# Tuning an antibody against the probable Fe(2+)-trafficking protein

The target is the probable Fe(2+)-trafficking protein: MSRTIFCTFLQREAEGQDFQLYPGELGKRIYNEISKEAWAQWQHKQTMLINEKKLNMMNAEHRKLLEQEMVNFLFEGKEVHIEGYTPEDKK

The starting antibody Fv, numbered sequentially along its heavy (H:) and light (L:) chains, is: VH: QITLKESGPTLVKPTQTLTLTCTFSGFSVSSPDVVLSWIRQPPGKALEWLASILGEIDKFYNPSLKSRLTVTKDTSKNQVVLTMTNMDPVDTATYYCARTGNTAFDYWGQGTLVTVSS VL: DIQMTQSPSSLSTSVGDRVTITCRASQDIKDNLAWYQQKPGKAPKLLIYDADKLQSGVASRFSGSGSGTDFTFTISSLQPEDVATYFCQQNYDYELTFGQGTKLEIK

Predicted starting complex, target first:
């Protein structure tokens, strides 16, 4: 059974995630405020960031960078800046 | 029905590399809202979390073991693979794969005992 | 890392009794705690998440309470099938850690 939430990223009602995926208090905020659609958009941006910046997930500073970029993208309305990227979806 | 099943060797010699595979049924490992983890339990001892993978590339490792661990996802086979290098007799344990639901492990595989011995 | 300490390490009691097990975290983890049941030779089974939320399909005699550093797991009326090892797990951060377990037996 799906749940409907008000998605902070999309600024509308949308289908919420089935489970809390990310640990801790940030994970609870994501579960309560970020839809499946928004999370999928972040996953796509995350892949681009890792490839563009050649991030190593064994590196603690690189993991911290990704977490900050996640918070910026999902909650603060900041665009993930990737060279050559052109947004195709309406915001 | 969601099931997880571990496979791999049950006997490994010291210094060898262990490779374990978790095969999933009832959901796709490519789903963006799935976290898959490896946990081990030495005989008679506490559970120890090893690694987790979220999405395609977001990976987390137990800091005390991170130089020895690699977790990867094979979406074509609906599998997650754990590699652990330089095995030692203290690594003898039952190894589980699990799925996270609501920040806890709601589905577990049956586990596979891996013995590290000469 | 966040250390989880359970008490008691073992407990023997009678069918119908109220069972209480505690778990202490080495730091404030708010309500980021789960409880599991593990029977010999079996994988753990999730009972409680977020300190006090009952997992779907779990009997209502199981409950959890607490926040911060001190947590309690309760079986309101012990049944024969509840013989197992019980343990807690924190998910306050990514380095997940487990309590050492409490072995519950019927005397």
């Amino acid at each position: 059974m799906s749940r409907t939430i008000f998605c902070t990223f999309l600024q509308r009602e949308a289908e919420g995630q089935d489970f809390q995926l990310y640990p801790g208090e940030l994970g609870k905020r994501i579960y309560n405020e970020i839809s499946k659609e928004a999370w999928a958009q972040w996953q796509h941006k995350q892949t681009m960031l890792i490839n563009e910046k050649k991030l190593n997930m064994m590196n603690a500073e690189h993991r911290k960078l990704l977490e900050q970029e996640m918070v910026n993208f999902l909650f603060e309305g900041k665009e993930v800046h990737i060279e050559g990227y052109t947004p195709e979806d309406k915001k | 029905q969601i099931t997880l099943k571990e496979s791999g060797p049950t006997l490994v010699k010291p210094t060898q590399t262990l490779t374990l595979t978790c095969t999933f049924s009832g959901f796709s490992v490519s789903s963006p809202d799935v976290v898959l983890s490896w946990i081990r339990q030495p005989p008679g001892k506490a559970l120890e979390w090893l690694a987790s993978i979220l999405g395609e590339i977001d990976k987390f490792y137990n800091p005390s073991l991170k130089s020895r661990l690699t977790v990867t996802k094979d979406t074509s086979k609906n599998q997650v693979v754990l590699t652990m290098t330089n095995m030692d007799p203290v690594d003898t344990a039952t190894y589980y794969c699990a799925r996270t639901g609501n920040t806890a492990f709601d589905y577990w595989g049956q586990g596979t005992l891996v013995t590290v011995s000469s | 890392d966040i250390q989880m300490t359970q008490s008691p390490s073992s407990l023997s009691t009678s069918v119908g009794d109220r069972v209480t097990i505690t778990c202490r975290a080495s730091q404030d983890i708010k309500d980021n705690l789960a409880w599991y049941q593990q029977k010999p030779g079996k994988a753990p089974k999730l009972l409680i998440y977020d300190a006090d939320k009952l997992q779907s399909g779990v009997a209502s005699r199981f409950s959890g309470s607490g926040s911060g550093t001190d947590f309690t797991f309760t079986i309101s009326s012990l049944q024969p099938e509840d013989v197992a090892t019980y343990f807690c797990q924190q998910n306050y951060d990514y380095e997940l850690t487990f309590g050492q377990g409490t072995k519950l037996e019927i005397k």

All structures and binding effects here are model predictions, and experiments might show something different.

## 1. What does L:N91→D do?

This variant scores far below the starting design, which remains the baseline. In CDR-L3, L:N91 makes a backbone-to-backbone hydrogen bond with target G24, but with aspartate the model cannot place the antibody reliably. Aspartate has the same backbone, so that bond alone does not explain the result. The added negative charge may be responsible.

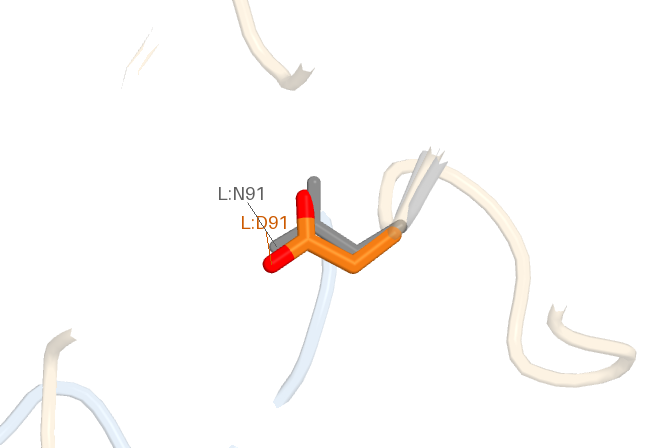
L:N91→D is overlaid on the baseline pose, old side chain gray and new orange, with no target residue (blue in close-ups) near enough to draw. Throughout, dashed lines are the polar contacts of just the one model drawn; the text counts only contacts that most of the models share.

## 2. How does L:D93→L fare?

The predicted effect is strongly negative, and the mutation is dropped. L:D93, also in CDR-L3, only grazes target P23, yet the leucine variant yields no dependable complex. So faint a contact does not account for a loss this large.

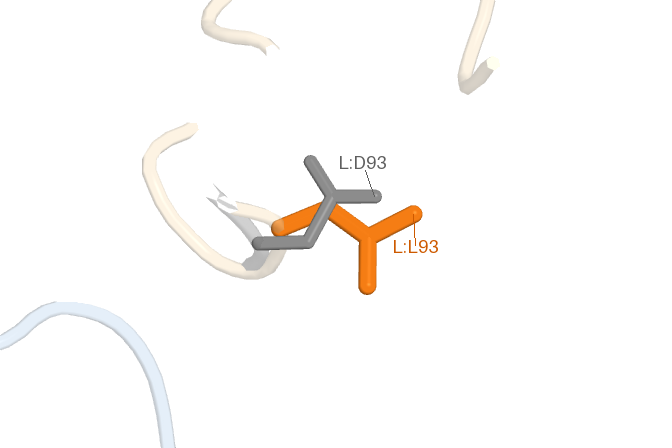
L:D93→L is overlaid on the baseline pose, with no target residue close enough to show.

## 3. What comes of H:D33→G + H:D58→F + L:N91→S?

The trio ranks far worse, leaving the baseline unchanged. Before mutation, H:D33 in CDR-H1 rests against target L21, close to the like-charged target D18. H:D58 in CDR-H2 hydrogen-bonds to target Q46, and L:N91 has its backbone bond to target G24.

The variant has no reliable binding mode. Phenylalanine cannot make aspartate's hydrogen bond, and glycine can loosen a loop, but this comparison cannot single out a cause.

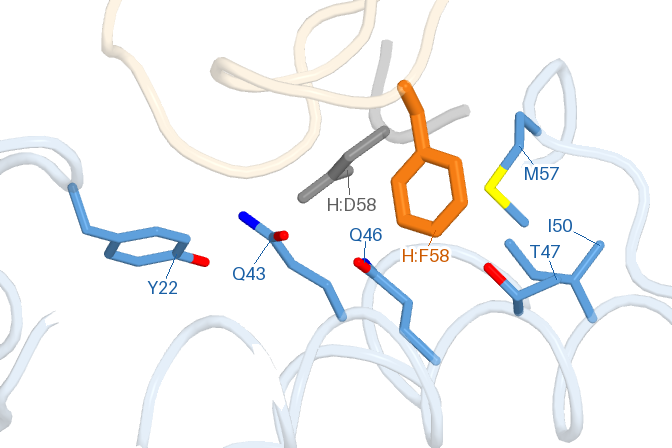
H:D58→F is shown among target Y22, Q43, Q46, T47, I50 and M57.

## 4. Does H:I57→V make a difference?

It is predicted to improve binding greatly and becomes the baseline. Isoleucine at this CDR-H2 position lies against T47 and I50 on a target helix. Valine, one carbon smaller, keeps both contacts and adds target Q46.

Over in CDR-H3, H:N102 now meets target F19 and hydrogen-bonds to the backbone of target Q20. In this sequence context, the smaller hydrophobic side chain may let both loops settle more closely.

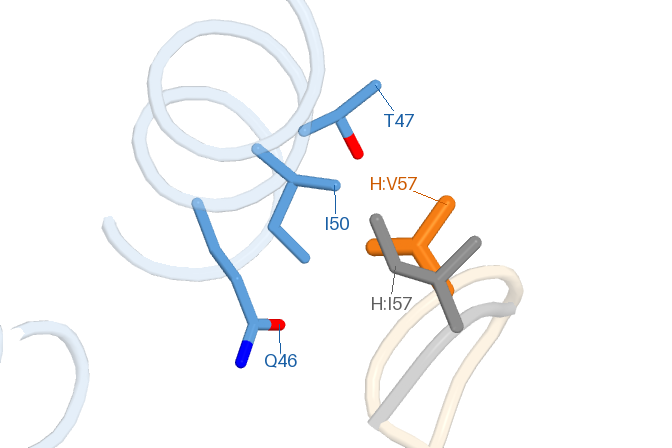
H:I57→V appears beside target Q46, T47 and I50.

## 5. What happens with H:T103→N?

The variant scores above the baseline and is carried forward. In CDR-H3, threonine touches target Q20 and P23 and shares a backbone hydrogen bond with Q20. Asparagine gives up P23 but keeps both Q20 interactions and adds a hydrogen bond to that residue. Its amide can both donate and accept, which plausibly suits a glutamine partner.

Elsewhere, H:T100 gains contact with target L21 as H:L54 loses it, and H:N102 loses its bond to the target Q20 backbone.

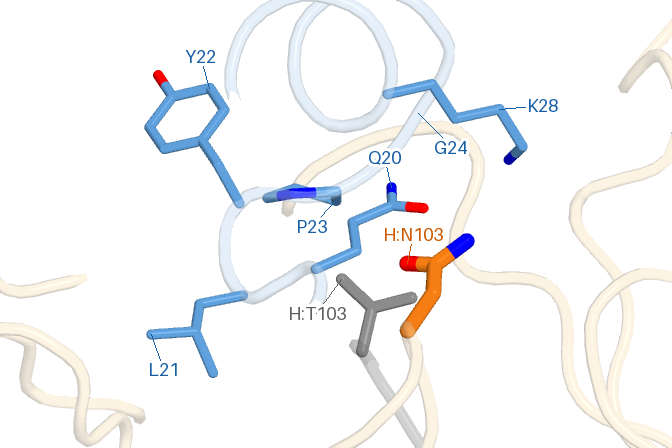
H:T103→N is shown with target Q20, L21, Y22, P23, G24 and K28.

## 6. Where does H:F60→E + H:Y61→L rank?

It ranks far worse, and neither CDR-H2 mutation is kept. The H:F60 ring sits against target Y22 and R63, whereas glutamate only skims target M57 and R63. Leucine preserves the contact that H:Y61 makes with target M58, but the antibody shifts and H:D58 loses a salt bridge to target R63.

Lost aromatic packing is a plausible cause, though the two mutations are not separated here.

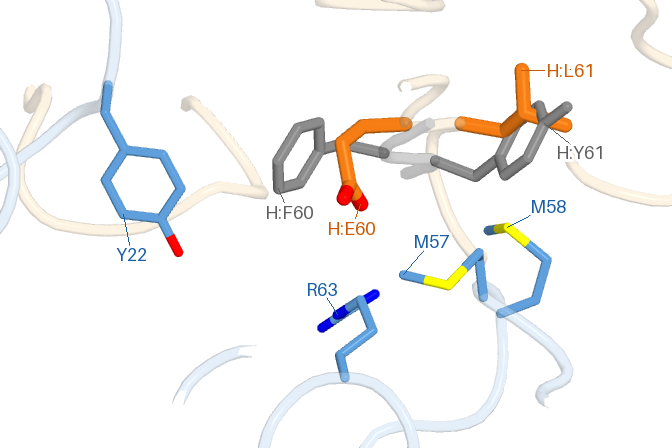
H:F60→E + H:Y61→L is drawn with target Y22, M57, M58 and R63.

## 7. What is the effect of H:G101→R + L:D50→Y?

The predicted effect is positive, and both mutations join the baseline. Glycine in CDR-H3 hardly reaches target F19 and Q20, while arginine is long enough to lie against F19. In CDR-L2, tyrosine trades the aspartate's salt bridge to target K28 for packing on that lysine and a hydrogen bond to target Q20.

Around them, H:L54 moves from target W39 to L21, H:F60 picks up target P23, and H:N102 pairs its backbone with that of target Q20. Packing is lost between H:V57 and target T47, and between H:D58 and target Q46. Fuller coverage of the target loop may outweigh these losses on the helices, but the credit belongs to the pair.

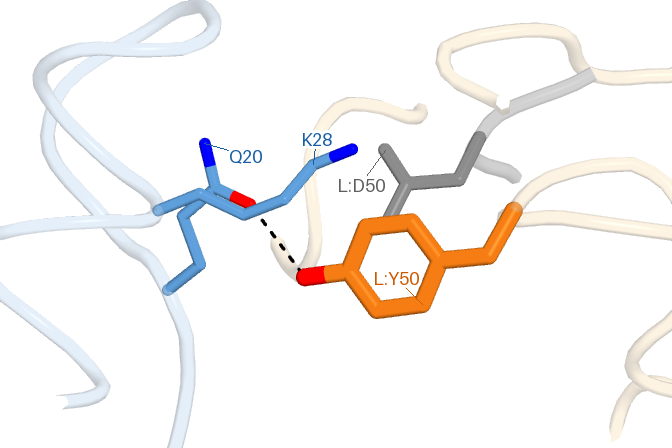
L:D50→Y appears with target Q20 and K28.

## 8. What does H:D33→G do on its own?

It is predicted to impair binding severely, so the aspartate stays. H:D33 lies near target D18, and removing one of two neighboring negative charges might seem helpful. Instead, the model finds no convincing way to dock the variant.

The contacts do not explain this, although glycine may leave CDR-H1 too flexible. The same mutation could have contributed to the drop in variant 3.

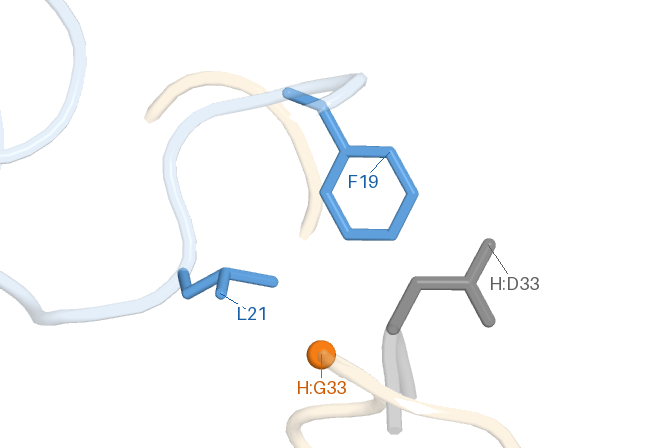
H:D33→G is shown near target F19 and L21.

## 9. How does H:F60→R compare?

It scores far below the baseline and is set aside. Phenylalanine nestles against target Y22 and P23, and with arginine the antibody's placement becomes uncertain. Tyrosine and proline rings are good partners for an aromatic side chain. Together with variant 6, this suggests that the position prefers a ring to a charge of either sign.

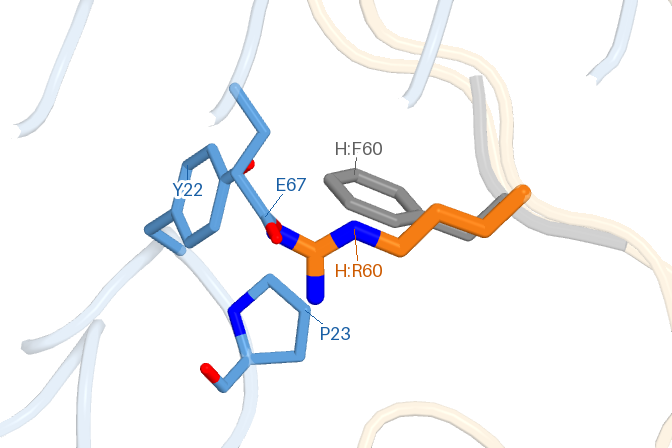
H:F60→R is overlaid on the baseline pose with target Y22, P23 and E67.

## 10. What follows from L:D31→N?

The variant ranks far worse, and the baseline holds. L:D31 in CDR-L1 forms a salt bridge with target K28 while sitting near the negative target E25. Asparagine is similar in shape but neutral, and it gives no trustworthy complex. The attraction to K28 probably matters more than any repulsion from E25.

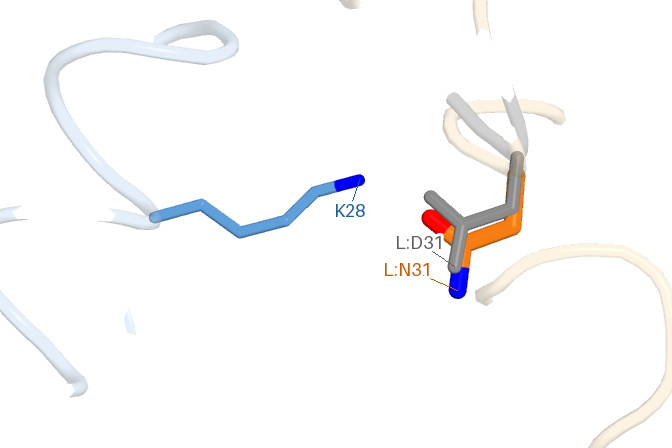
L:D31→N is overlaid on the baseline pose beside target K28.

## 11. What about L:K30→S?

Its predicted effect is strongly negative, so lysine is retained. L:K30, also in CDR-L1, makes a salt bridge to target E25, which the short, neutral serine scarcely reaches. H:N103 also loses its packing against target Q20. This CDR seems to rely on complementary charges, with a positive one facing target E25 and a negative one facing target K28.

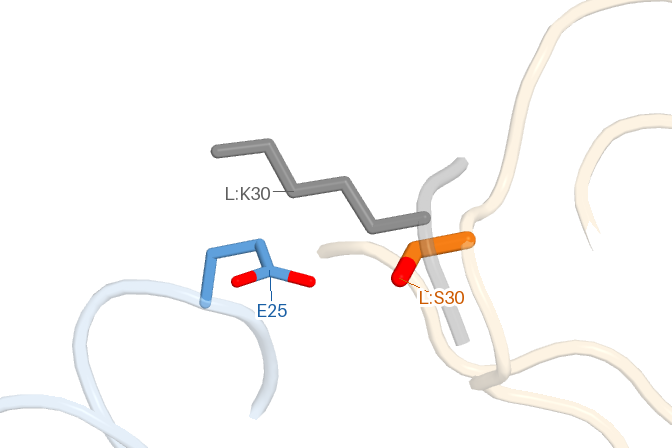
L:K30→S is drawn with target E25.

## 12. How does H:V57→I + H:Y61→F + L:N91→S turn out?

The combination ranks better and becomes the baseline. Isoleucine keeps valine's contacts with target Q46 and I50 and extends to M57. Phenylalanine, lacking tyrosine's hydroxyl, stays against target R63 and adds M58. L:N91 by now only brushes target P23 and G24, and serine has just a faint contact with G24. Meanwhile, H:K59 gains target M57, and H:N103 loses its packing against target Q20.

More nonpolar contact with the two methionines may explain the gain, though no mutation is isolated. Isoleucine's return reverses variant 4, so valine's advantage may depend on its surroundings. L:N91→S, part of the much lower-ranked variant 3, is at least tolerated here.

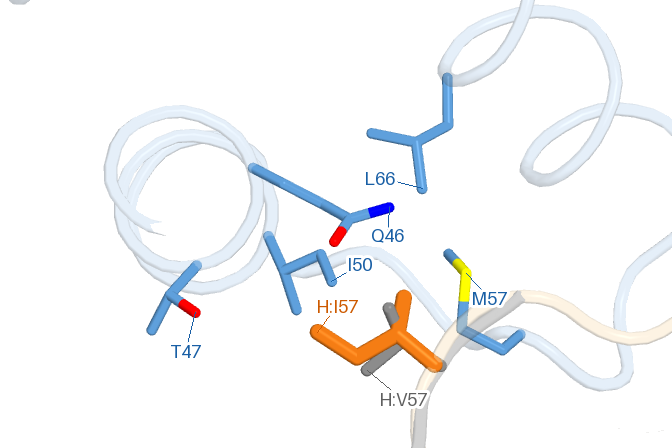
H:V57→I is shown among target Q46, T47, I50, M57 and L66.

## 13. What does H:N103→H change?

It is predicted to impair binding and is not adopted. Both side chains allow a hydrogen bond to the backbone of target G24, but histidine exchanges the bond to target Q20 for contact with P23. H:K59 also loses target M57. As with threonine in variant 5, touching P23 appears to be worth less than asparagine's bond to Q20.

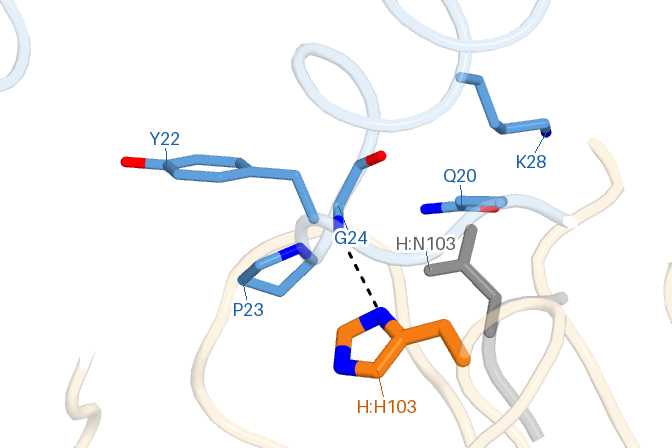
H:N103→H appears with target Q20, Y22, P23, G24 and K28.

## 14. Where does H:T100→I + L:D93→P land?

It scores far below the baseline, and both mutations are discarded. H:T100 in CDR-H3 makes only glancing contact with target L21, as L:D93 does with target G24. The variant cannot be positioned with confidence, and these light contacts do not say why. Proline could distort CDR-L3, or isoleucine could crowd CDR-H3.

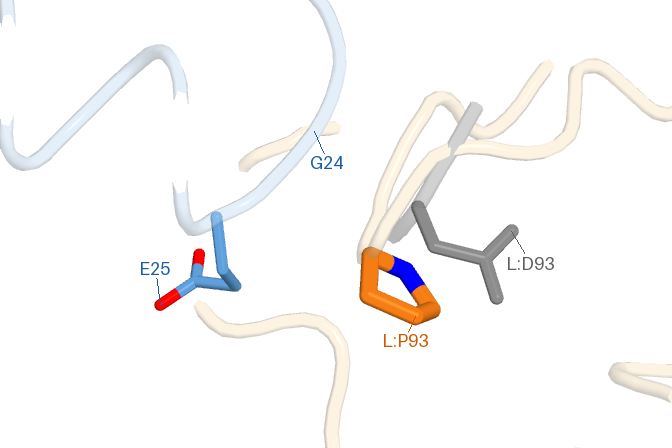
L:D93→P is overlaid on the baseline pose near target G24 and E25.

## 15. What results from H:I57→R + H:R101→G + L:N32→Y?

The predicted effect is large and negative, so the baseline stands. Beforehand, H:I57 contacts target Q46, I50 and M57, H:R101 leans on target F19, and L:N32 in CDR-L1 hydrogen-bonds to target E25 and K28. Afterward, no credible complex emerges.

The variant puts a charge at a largely nonpolar patch, removes the side chain covering F19, and replaces a compact amide with a bulky ring. Any of these could contribute.

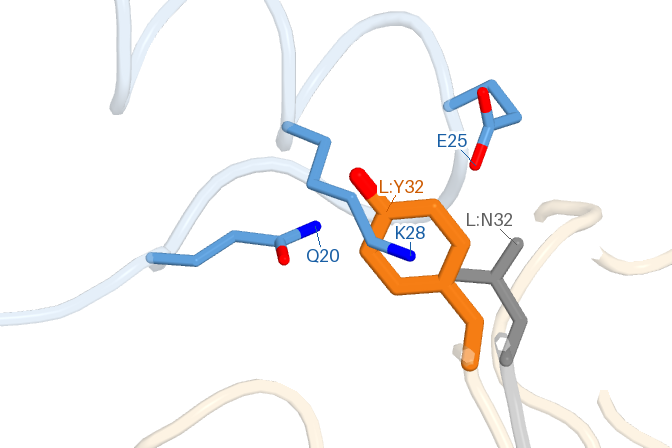
L:N32→Y is overlaid on the baseline pose with target Q20, E25 and K28.

## 16. How does L:D93→L fare on this baseline?

It ranks far worse, as in variant 2, and aspartate remains. This time a complex can be modelled, and leucine grazes target G24 much as aspartate does. Farther away, L:Y50 loses its packing against target K28. The local contacts offer no explanation, so the aspartate may act indirectly, perhaps through loop shape or charge.

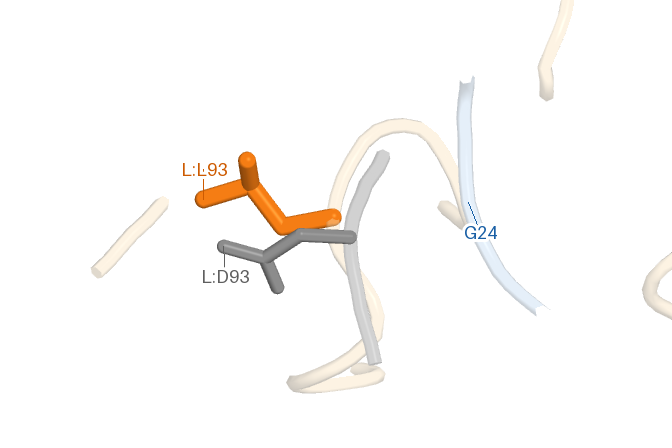
L:D93→L is shown beside target G24.

## Which design ranks highest?

Variant 12 is the best overall and scores far above the start. Its net mutations are H:Y61→F + H:G101→R + H:T103→N + L:D50→Y + L:N91→S.

Its sequence is: VH: QITLKESGPTLVKPTQTLTLTCTFSGFSVSSPDVVLSWIRQPPGKALEWLASILGEIDKFFNPSLKSRLTVTKDTSKNQVVLTMTNMDPVDTATYYCARTRNNAFDYWGQGTLVTVSS VL: DIQMTQSPSSLSTSVGDRVTITCRASQDIKDNLAWYQQKPGKAPKLLIYYADKLQSGVASRFSGSGSGTDFTFTISSLQPEDVATYFCQQSYDYELTFGQGTKLEIK

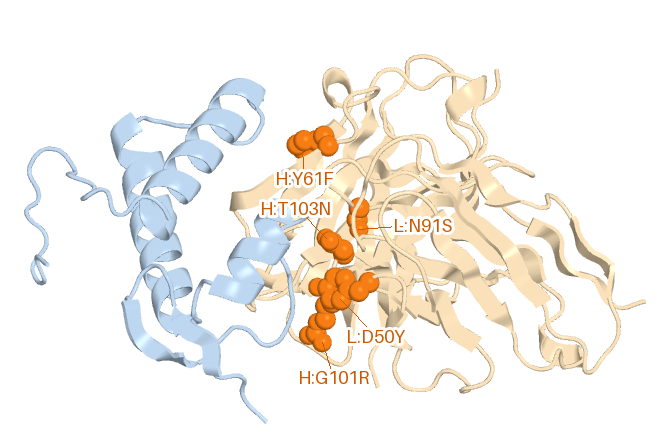
The whole final complex is shown with the target pale blue, the antibody pale orange and side chains that differ from the start as orange spheres.

## What does this target want from a binder?

Along the target loop from F19 to G24, the predictions favor packing combined with hydrogen bonds. H:R101 covers F19, the hydrophobic H:V35 and H:L54 meet L21, and the aromatic H:F60 lies against Y22 and P23, with L:Y94 also on P23. Target Q20 bonds to H:N102, L:Y50 and H:N103, where asparagine ranks above threonine and histidine.

At target E25 and K28, they favor matched charges: a positive L:K30 and a negative L:D31, with the small, polar L:N32 bonding to both target residues.

Around target Q46, I50, M57, M58 and R63, they favor a branched hydrophobic residue at H:57, a hydrogen-bonding aspartate at H:58 and an aromatic ring at H:61, although much of that evidence comes from combined mutations.

The predictions argue against neutralizing L:K30 or L:D31, putting a charge at H:60, or placing aspartate at L:91. They also favor keeping H:D33 and L:D93, even though the first sits near a like charge and the second hardly meets the target.